Side-chain replacements in a minibinder against a DUF3077 protein

A phenylalanine sat where a loop met a helix in the target, the DUF3077 domain-containing protein from Dyella tabacisoli, and both a strand and a helix of an 86-residue minibinder lay against it. All structures and outcomes described here were computed, so they are plausible predictions that no measurement has confirmed.

Target sequence: MAVTDTTPSTERIRFSDSYHIDPDATPESLHDDVNEMLDHARAISLALCHSLTPHAEVDFNHLSSVFAAIANMIDMAQSASDHAHMQLQRERVKPKSKPL

Starting binder: SNDDDEKIYAIYTISAYDEDDDDGDDEDGLIELFKFKVVMPKKDADKKIKKLTRRIRKIFTFLIEQGEFDVKPEDLVISVEIEPVN

Predicted complex (target, then binder):
Amino acid sequence: MAVTDTTPSTERIRFSDSYHIDPDATPESLHDDVNEMLDHARAISLALCHSLTPHAEVDFNHLSSVFAAIANMIDMAQSASDHAHMQLQRERVKPKSKPL
Amino acid sequence: SNDDDEKIYAIYTISAYDEDDDDGDDEDGLIELFKFKVVMPKKDADKKIKKLTRRIRKIFTFLIEQGEFDVKPEDLVISVEIEPVN
Repeated sequence: MAVTDTTPSTERIRFSDSYHIDPDATPESLHDDVNEMLDHARAISLALCHSLTPHAEVDFNHLSSVFAAIANMIDMAQSASDHAHMQLQRERVKPKSKPL
Repeated sequence: SNDDDEKIYAIYTISAYDEDDDDGDDEDGLIELFKFKVVMPKKDADKKIKKLTRRIRKIFTFLIEQGEFDVKPEDLVISVEIEPVN
């Protein structure tokens, strides 16, 4: 009896990792996605701020969930922005063609 | 019937200092941006308040960076008052 151990890629999917960066995405495409996501986070945050008053009770569980969703959107946008920036820096170092 | 059902209010006031104001004698240095009331169970309220306050600071820092408020993030002040529901 022989067992061959192969080590495949063991990428794990977690809640924060359910939004994976498309390996075919360009830095320009990622930049557009970042801007849209930040715009959504800003709009939701302002709508929430506008609806909260000292006179209305807000349940902790609902408020906590909304703020967590906003924070996750901001975190995902930052990750995409960092990835696009690293892609651009790597592309500046590599030559595009070889003469032969 | 013990205090498992007991609730509190956490009254949040989000303010910012405006240090361009020359007059330091008045309370004019602190500008209220936002105020709201959150109801939560008394049990573990200090942990919930700590977590919620960190999230509020992150979101308001983000809003300042997006230009929604003309203040500096380091001048942001978050105050919490606790009141019984009864």

That residue was target Phe60. The binder's second strand ran along the target loop preceding it, while the binder's first helix rested on the target helices carrying Arg42 and Phe67. Both chains had a Leu52, a Phe60 and a Leu63, so it pays to watch which is meant. Each variant was built on the best design so far and compared with it.

The first variant combined V38T and I59V. Binder Val38 had touched target Phe60 and Leu63, and binder Ile59 target Phe67 and Ile70. Introducing the pair gave a predicted decline in binding. No reliable complex emerged, but threonine's hydroxyl may have been poorly suited to such greasy neighbours.

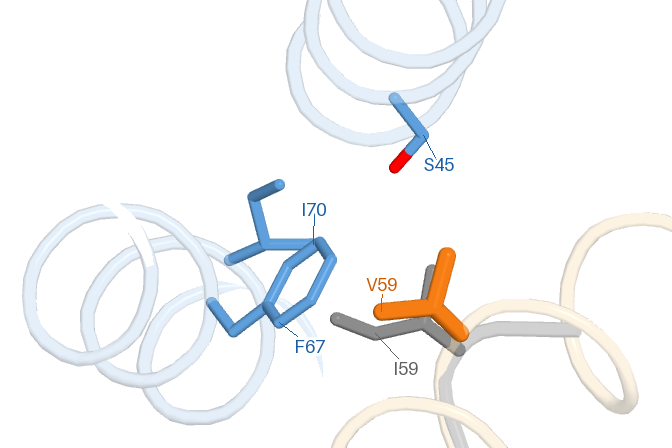
I59V overlaid on the earlier pose near target Phe67 and Ile70, with the old side chain gray, the new one orange and target residues blue. These views use one predicted model apiece and draw its polar contacts as dashes; the text goes by what most predictions agree on, which may be fewer bonds.

K48V and L52T changed the binder's helix, where Lys48 and Leu52 had both met target Phe60, the leucine also reaching target Phe67. The short version: worse predicted binding. The binder's placement was uncertain, though the smaller, polar threonine probably covered those rings less well.

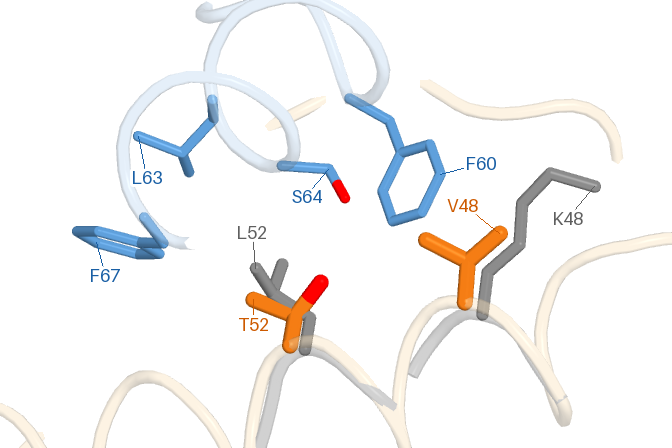
L52T and K48V overlaid on the earlier pose near target Phe60 and Phe67.

K48W came with R55H. Binder Lys48 had lain against target Phe60, while binder Arg55 had hydrogen-bonded to target Ser64 and leaned on Phe67 and Ala68. In this binder, the pair was a predicted setback for binding. There was no dependable structure to explain why.

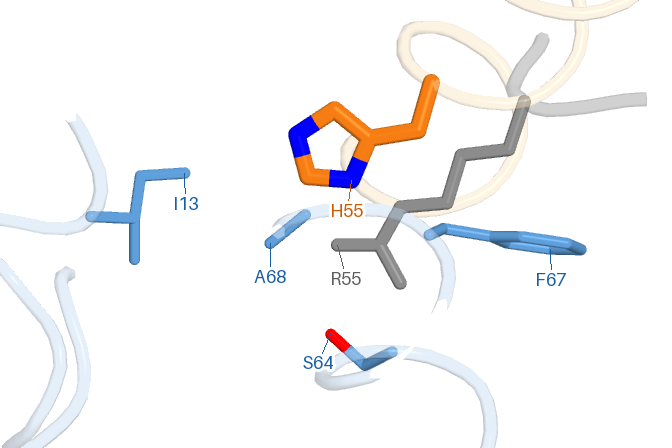
R55H beside target Ser64, Phe67 and Ala68.

F34M, K37M and R55K replaced binder residues that had touched, respectively, target Cys49 and Leu52, Glu57 and Val58, and Ser64, Phe67 and Ala68. They were predicted to make the binder less potent than the best design so far. Its contacts could not be assigned, leaving the cause open.

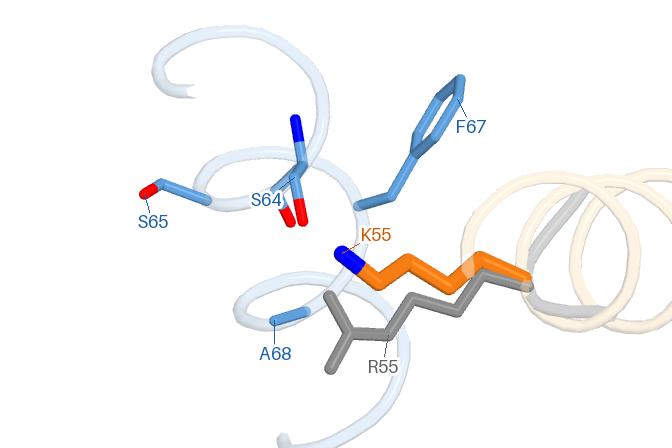
R55K overlaid on the earlier pose near target Ser64, Phe67 and Ala68.

F34N and K48N replaced binder Phe34, which had rested on target Cys49 and Leu52, and binder Lys48, beside target Phe60. The variant's predicted affinity increased greatly. Binder Asn34 formed a hydrogen bond to the backbone of target Cys49, and binder Asn48 kept the contact with target Phe60. Backbone groups near a helix end often lack partners, so a short amide may have suited this spot, although neither replacement was tested alone. Both were carried forward.

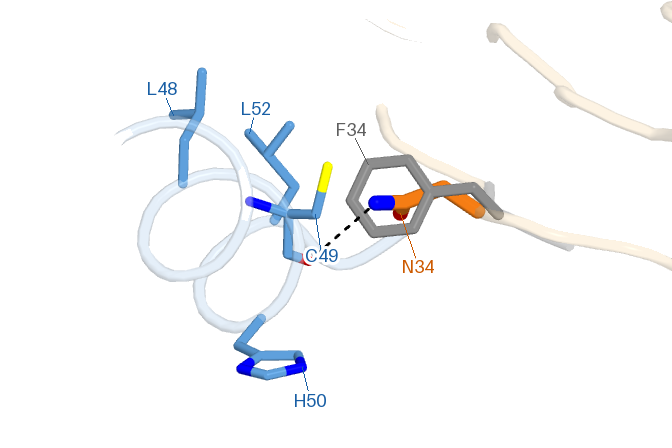
F34N beside target Cys49, His50 and Leu52.

V39A, L52I and E68D followed. Binder Val39 had touched target Glu57 and paired its backbone with target Val58 and Phe60. Binder Leu52 had met target Phe60, Ser64 and Phe67, and binder Glu68 had formed a salt bridge with target Arg42. Introducing all three brought a steep decline in predicted binding. No trustworthy arrangement was found; alanine favors strands less than valine does and may have loosened the pairing.

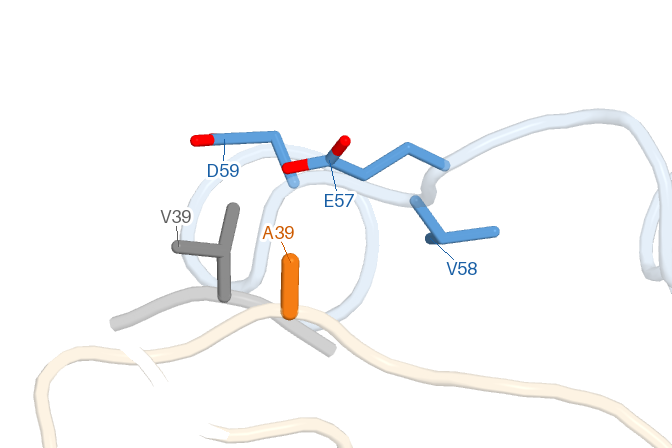
V39A beside target Glu57, Val58 and Asp59.

N48E and I56Q altered binder Asn48, against target Phe60, and binder Ile56, against target Phe67. In short, binding was predicted to be much worse. The complex was unresolved, but a charge and a new polar group beside aromatic rings could have been costly to bury.

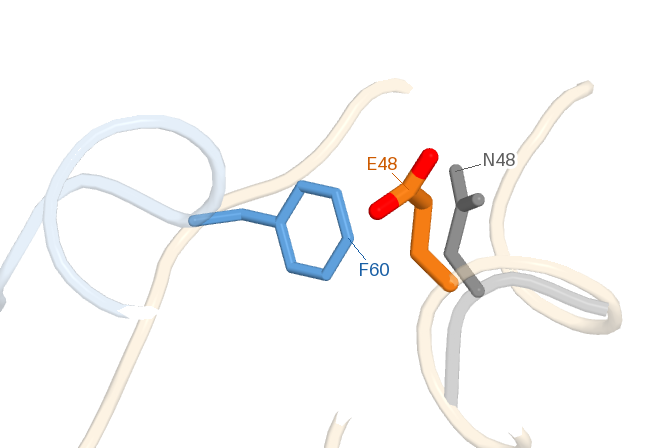
N48E overlaid on the earlier pose near target Phe60.

V39Y and L63V replaced binder Val39, along the target loop, and binder Leu63, which had covered target Ser45 and Leu46. Together they were a major setback for modelled binding. With no credible placement, crowding by tyrosine and lost reach from valine both remained guesses.

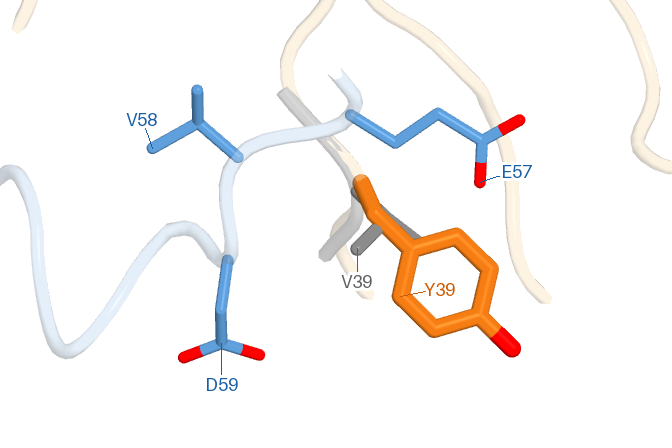
V39Y beside target Glu57, Val58 and Asp59.

R55L, I59V and E68G came together. Binder Arg55 had hydrogen-bonded to target Ser64, binder Ile59 had touched target Phe67, Ile70 and Ala71, and binder Glu68 had met target Arg42 and Leu46. The replacements were predicted to render the binder more potent than the best design so far. Binder Leu55 lay on target Phe67 and Ala68, Val59 stayed on target Phe67 and Ile70, and Gly68 made no lasting contact. Binder Phe60 now reached target Phe67 as binder Leu52 left it, and binder Gln66 lost a hydrogen bond to target Arg42. A better hydrophobic fit may have outweighed the lost hydrogen bonds and salt bridge. All three were carried forward, including I59V, which had fared differently alongside V38T.

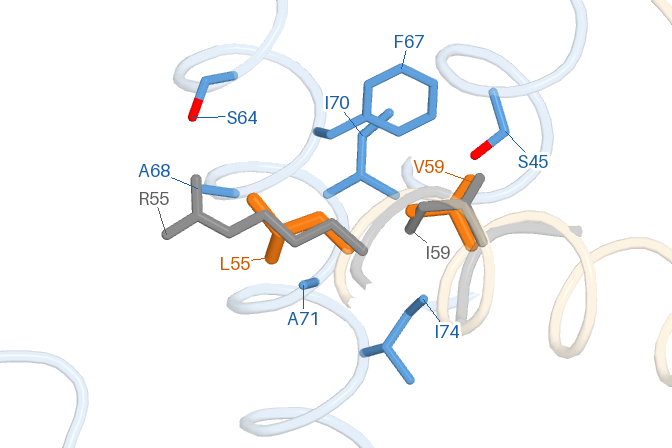
I59V and R55L beside target Phe67, Ala68 and Ile70.

K58H and F62Y replaced binder Lys58, salt-bridged to target Asp75, and binder Phe62, nestled among target Leu38, Ala41, Arg42 and Ile74. Computed affinity decreased sharply. Binder His58 hydrogen-bonded to target Asp75, while Tyr62 kept the ring's neighbours and added a hydrogen bond to the backbone of target Leu38. These bonds perhaps failed to repay the loss of a charge pair or the cost of stripping water from a hydroxyl.

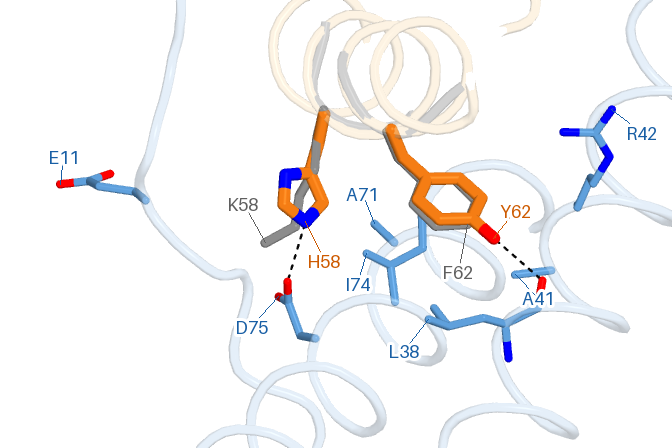
F62Y and K58H near target Leu38, Arg42 and Asp75, with the old binder overlaid on the new pose.

L55W and L63W enlarged binder Leu55, on target Phe67 and Ala68, and binder Leu63, on target Ser45 and Leu46. Introducing them produced a large predicted drop in binding. Binder Trp55 touched target Ser64 and Ala68 but no longer Phe67, while Trp63 kept the leucine's partners. The large rings may have fitted poorly between the helices.

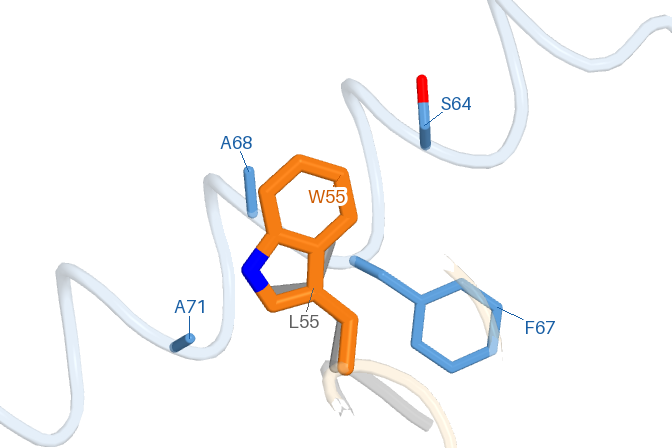
L55W beside target Ser64, Phe67 and Ala68.

K51Q, F60V and F62R all fell in the binder's helix. Lys51 had had no regular partner, binder Phe60 had touched target Cys49 and Phe67, and Phe62 had occupied the patch around target Ala41. The short version: binding was predicted to be far weaker. Gln51 only grazed target Ser64, Val60 held no contact, and Arg62 retained just target Leu38 and Ile74. Lost aromatic packing and a positive charge near target Arg42 were plausible causes.

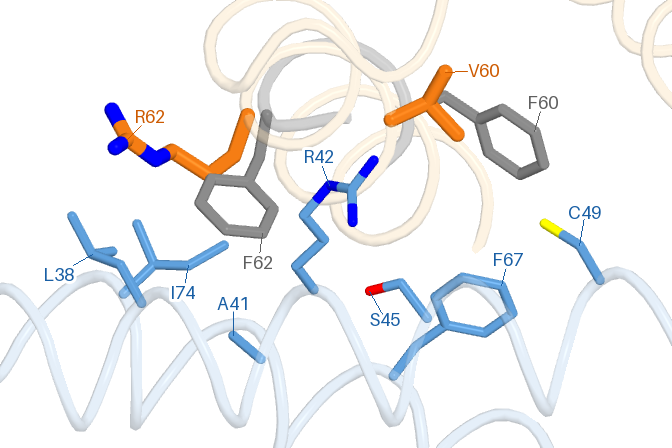
F62R and F60V beside target Leu38, Arg42, Cys49 and Phe67.

V38Y and L63Q changed binder Val38, against target Phe60, and binder Leu63, against target Ser45 and Leu46. In this binder they were a severe predicted setback for binding. The geometry remained uncertain, but tyrosine may have been too bulky, or glutamine too polar.

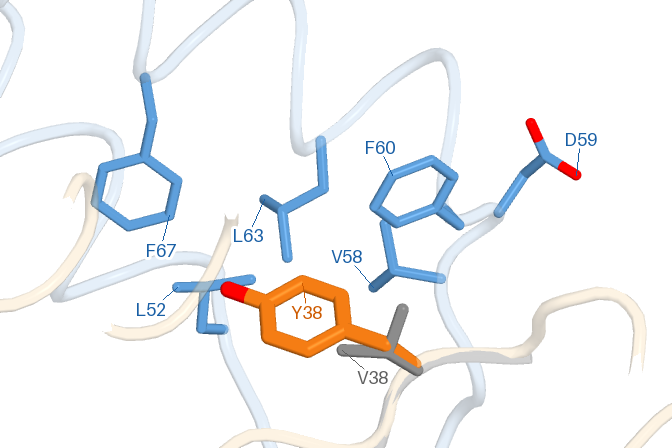
V38Y overlaid on the earlier pose near target Val58, Phe60 and Leu63.

F36Q was paired with L63W. Binder Phe36 had covered target Leu52 and Leu63, and binder Leu63 target Ser45 and Leu46. The pair was expected to leave the binder far less potent than the best design so far. Binder Gln36 touched target Leu52 and Val58 and hydrogen-bonded to the backbone of Thr53 and Ala56, while binder Trp63 met target Leu46 and Cys49. Uncovering target Leu63 may have cost more than those bonds returned, though the tryptophan could share the blame.

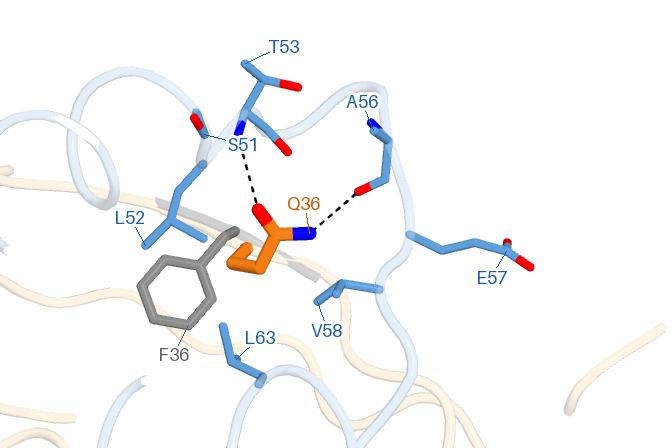
F36Q beside target Leu52, Thr53, Ala56 and Leu63.

N34Y and F62M replaced binder Asn34, bonded to the backbone of target Cys49, and binder Phe62, between target Leu38 and Ile74. The variant's modelled affinity decreased. Binder Tyr34 touched target Cys49 without the hydrogen bond, and Met62 no longer reached target Leu38. Either loss could have contributed.

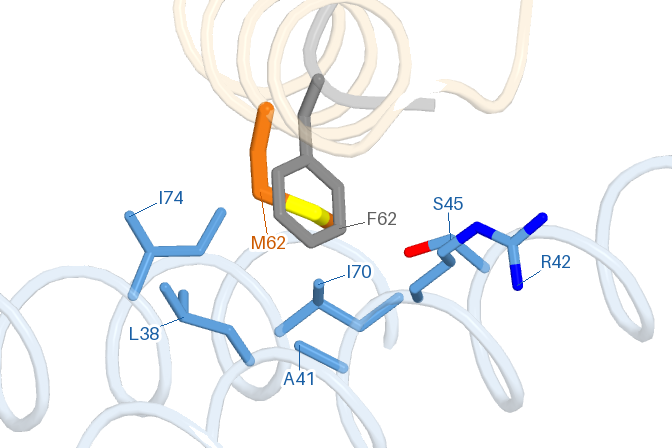
F62M beside target Leu38, Ala41, Arg42 and Ile74.

N34E and L55R altered binder Asn34, at target Cys49, and binder Leu55, on target Phe67 and Ala68. Introducing them gave a steep fall in predicted binding. Binder Glu34 still touched target Cys49 but lacked the backbone bond, perhaps because a carboxylate has no hydrogen to donate. Binder Arg55 bonded to target Ser64 yet missed Phe67, suggesting again that hydrophobic cover mattered more here.

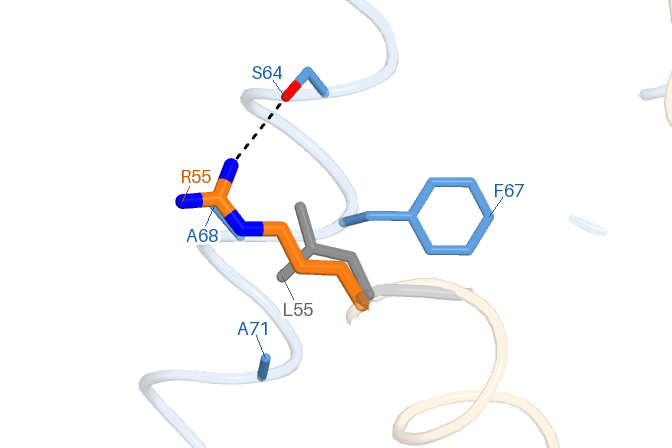
L55R beside target Ser64, Phe67 and Ala68.

K37L, L52Q and V59N replaced binder residues that had touched, respectively, target Glu57 and Val58, Phe60 and Ser64, and Phe67 and Ile70. Put briefly, modelled binding was much poorer. No convincing complex formed, possibly because amides now faced the target's aromatic patch.

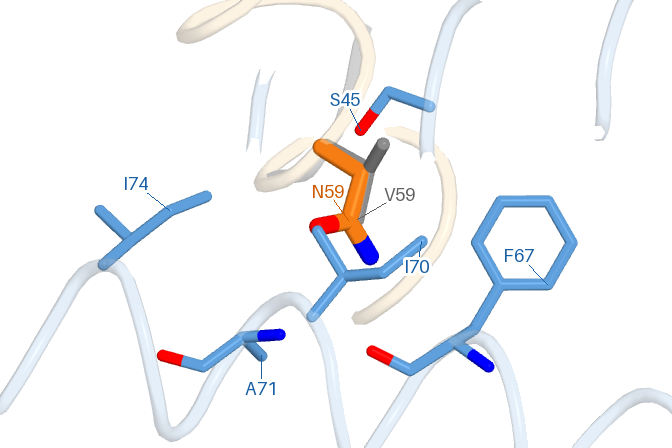
V59N overlaid on the earlier pose near target Phe67 and Ile70.

N48Q, V59I and V85I each added a carbon. Binder Asn48 had touched target Phe60, Val59 had touched target Phe67 and Ile70, and Val85 had had no consistent partner. The set was a large setback for predicted binding. No reliable contacts were available to explain it, and isoleucine at binder position 59 had been accommodated earlier.

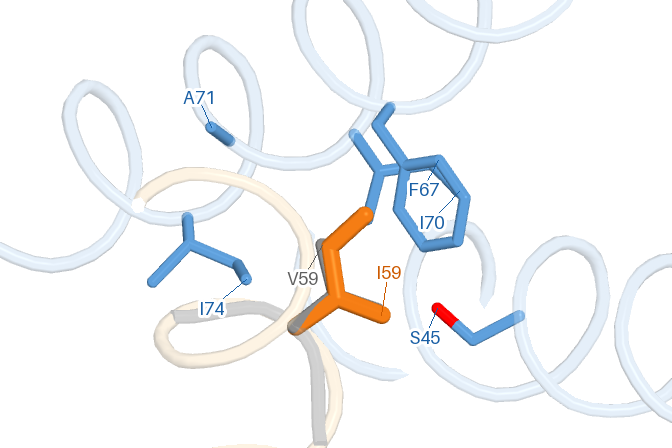
V59I overlaid on the earlier pose near target Phe67, Ile70 and Ala71.

The best design overall carried F34N, K48N, R55L, I59V and E68G, and was predicted to bind far better than the starting design.

Its sequence: SNDDDEKIYAIYTISAYDEDDDDGDDEDGLIELNKFKVVMPKKDADKNIKKLTRLIRKVFTFLIEQGGFDVKPEDLVISVEIEPVN

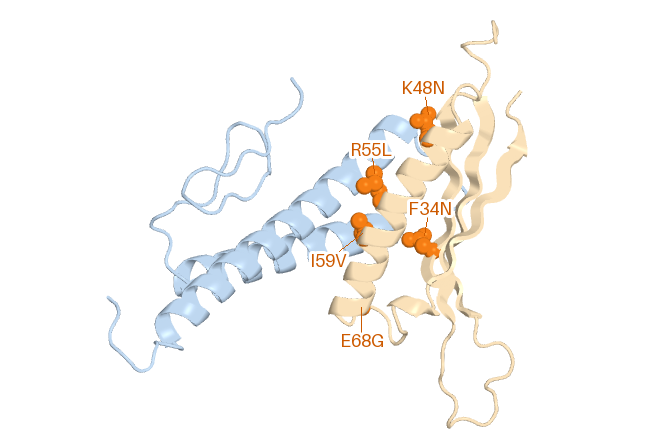
The whole final complex, with the target pale blue, the binder pale orange and side chains that differ from the start as orange spheres.

Since every variant combined replacements, preferences at single positions remained inferences. Along the target loop, the predictions favored a binder strand pairing through the backbones of Lys37 and Val39, with a compact Val38 against target Phe60 and an aromatic Phe36 over target Leu52 and Leu63. They favored short, neutral amides at binder positions 34 and 48, the first bonding to the backbone of target Cys49 and the second resting on target Phe60.

On the binder's helix, they favored moderately sized hydrophobic residues at 52, 55, 56 and 59 along the surface around target Phe60 and Phe67, phenylalanines at binder positions 60 and 62, leucine at 63, and Lys58 opposite target Asp75. The salt bridge to target Arg42 appeared dispensable. They weighed against polar groups within this hydrophobic face, bulky rings in place of its valines and leucines, and hydrogen bonds gained at the expense of close packing.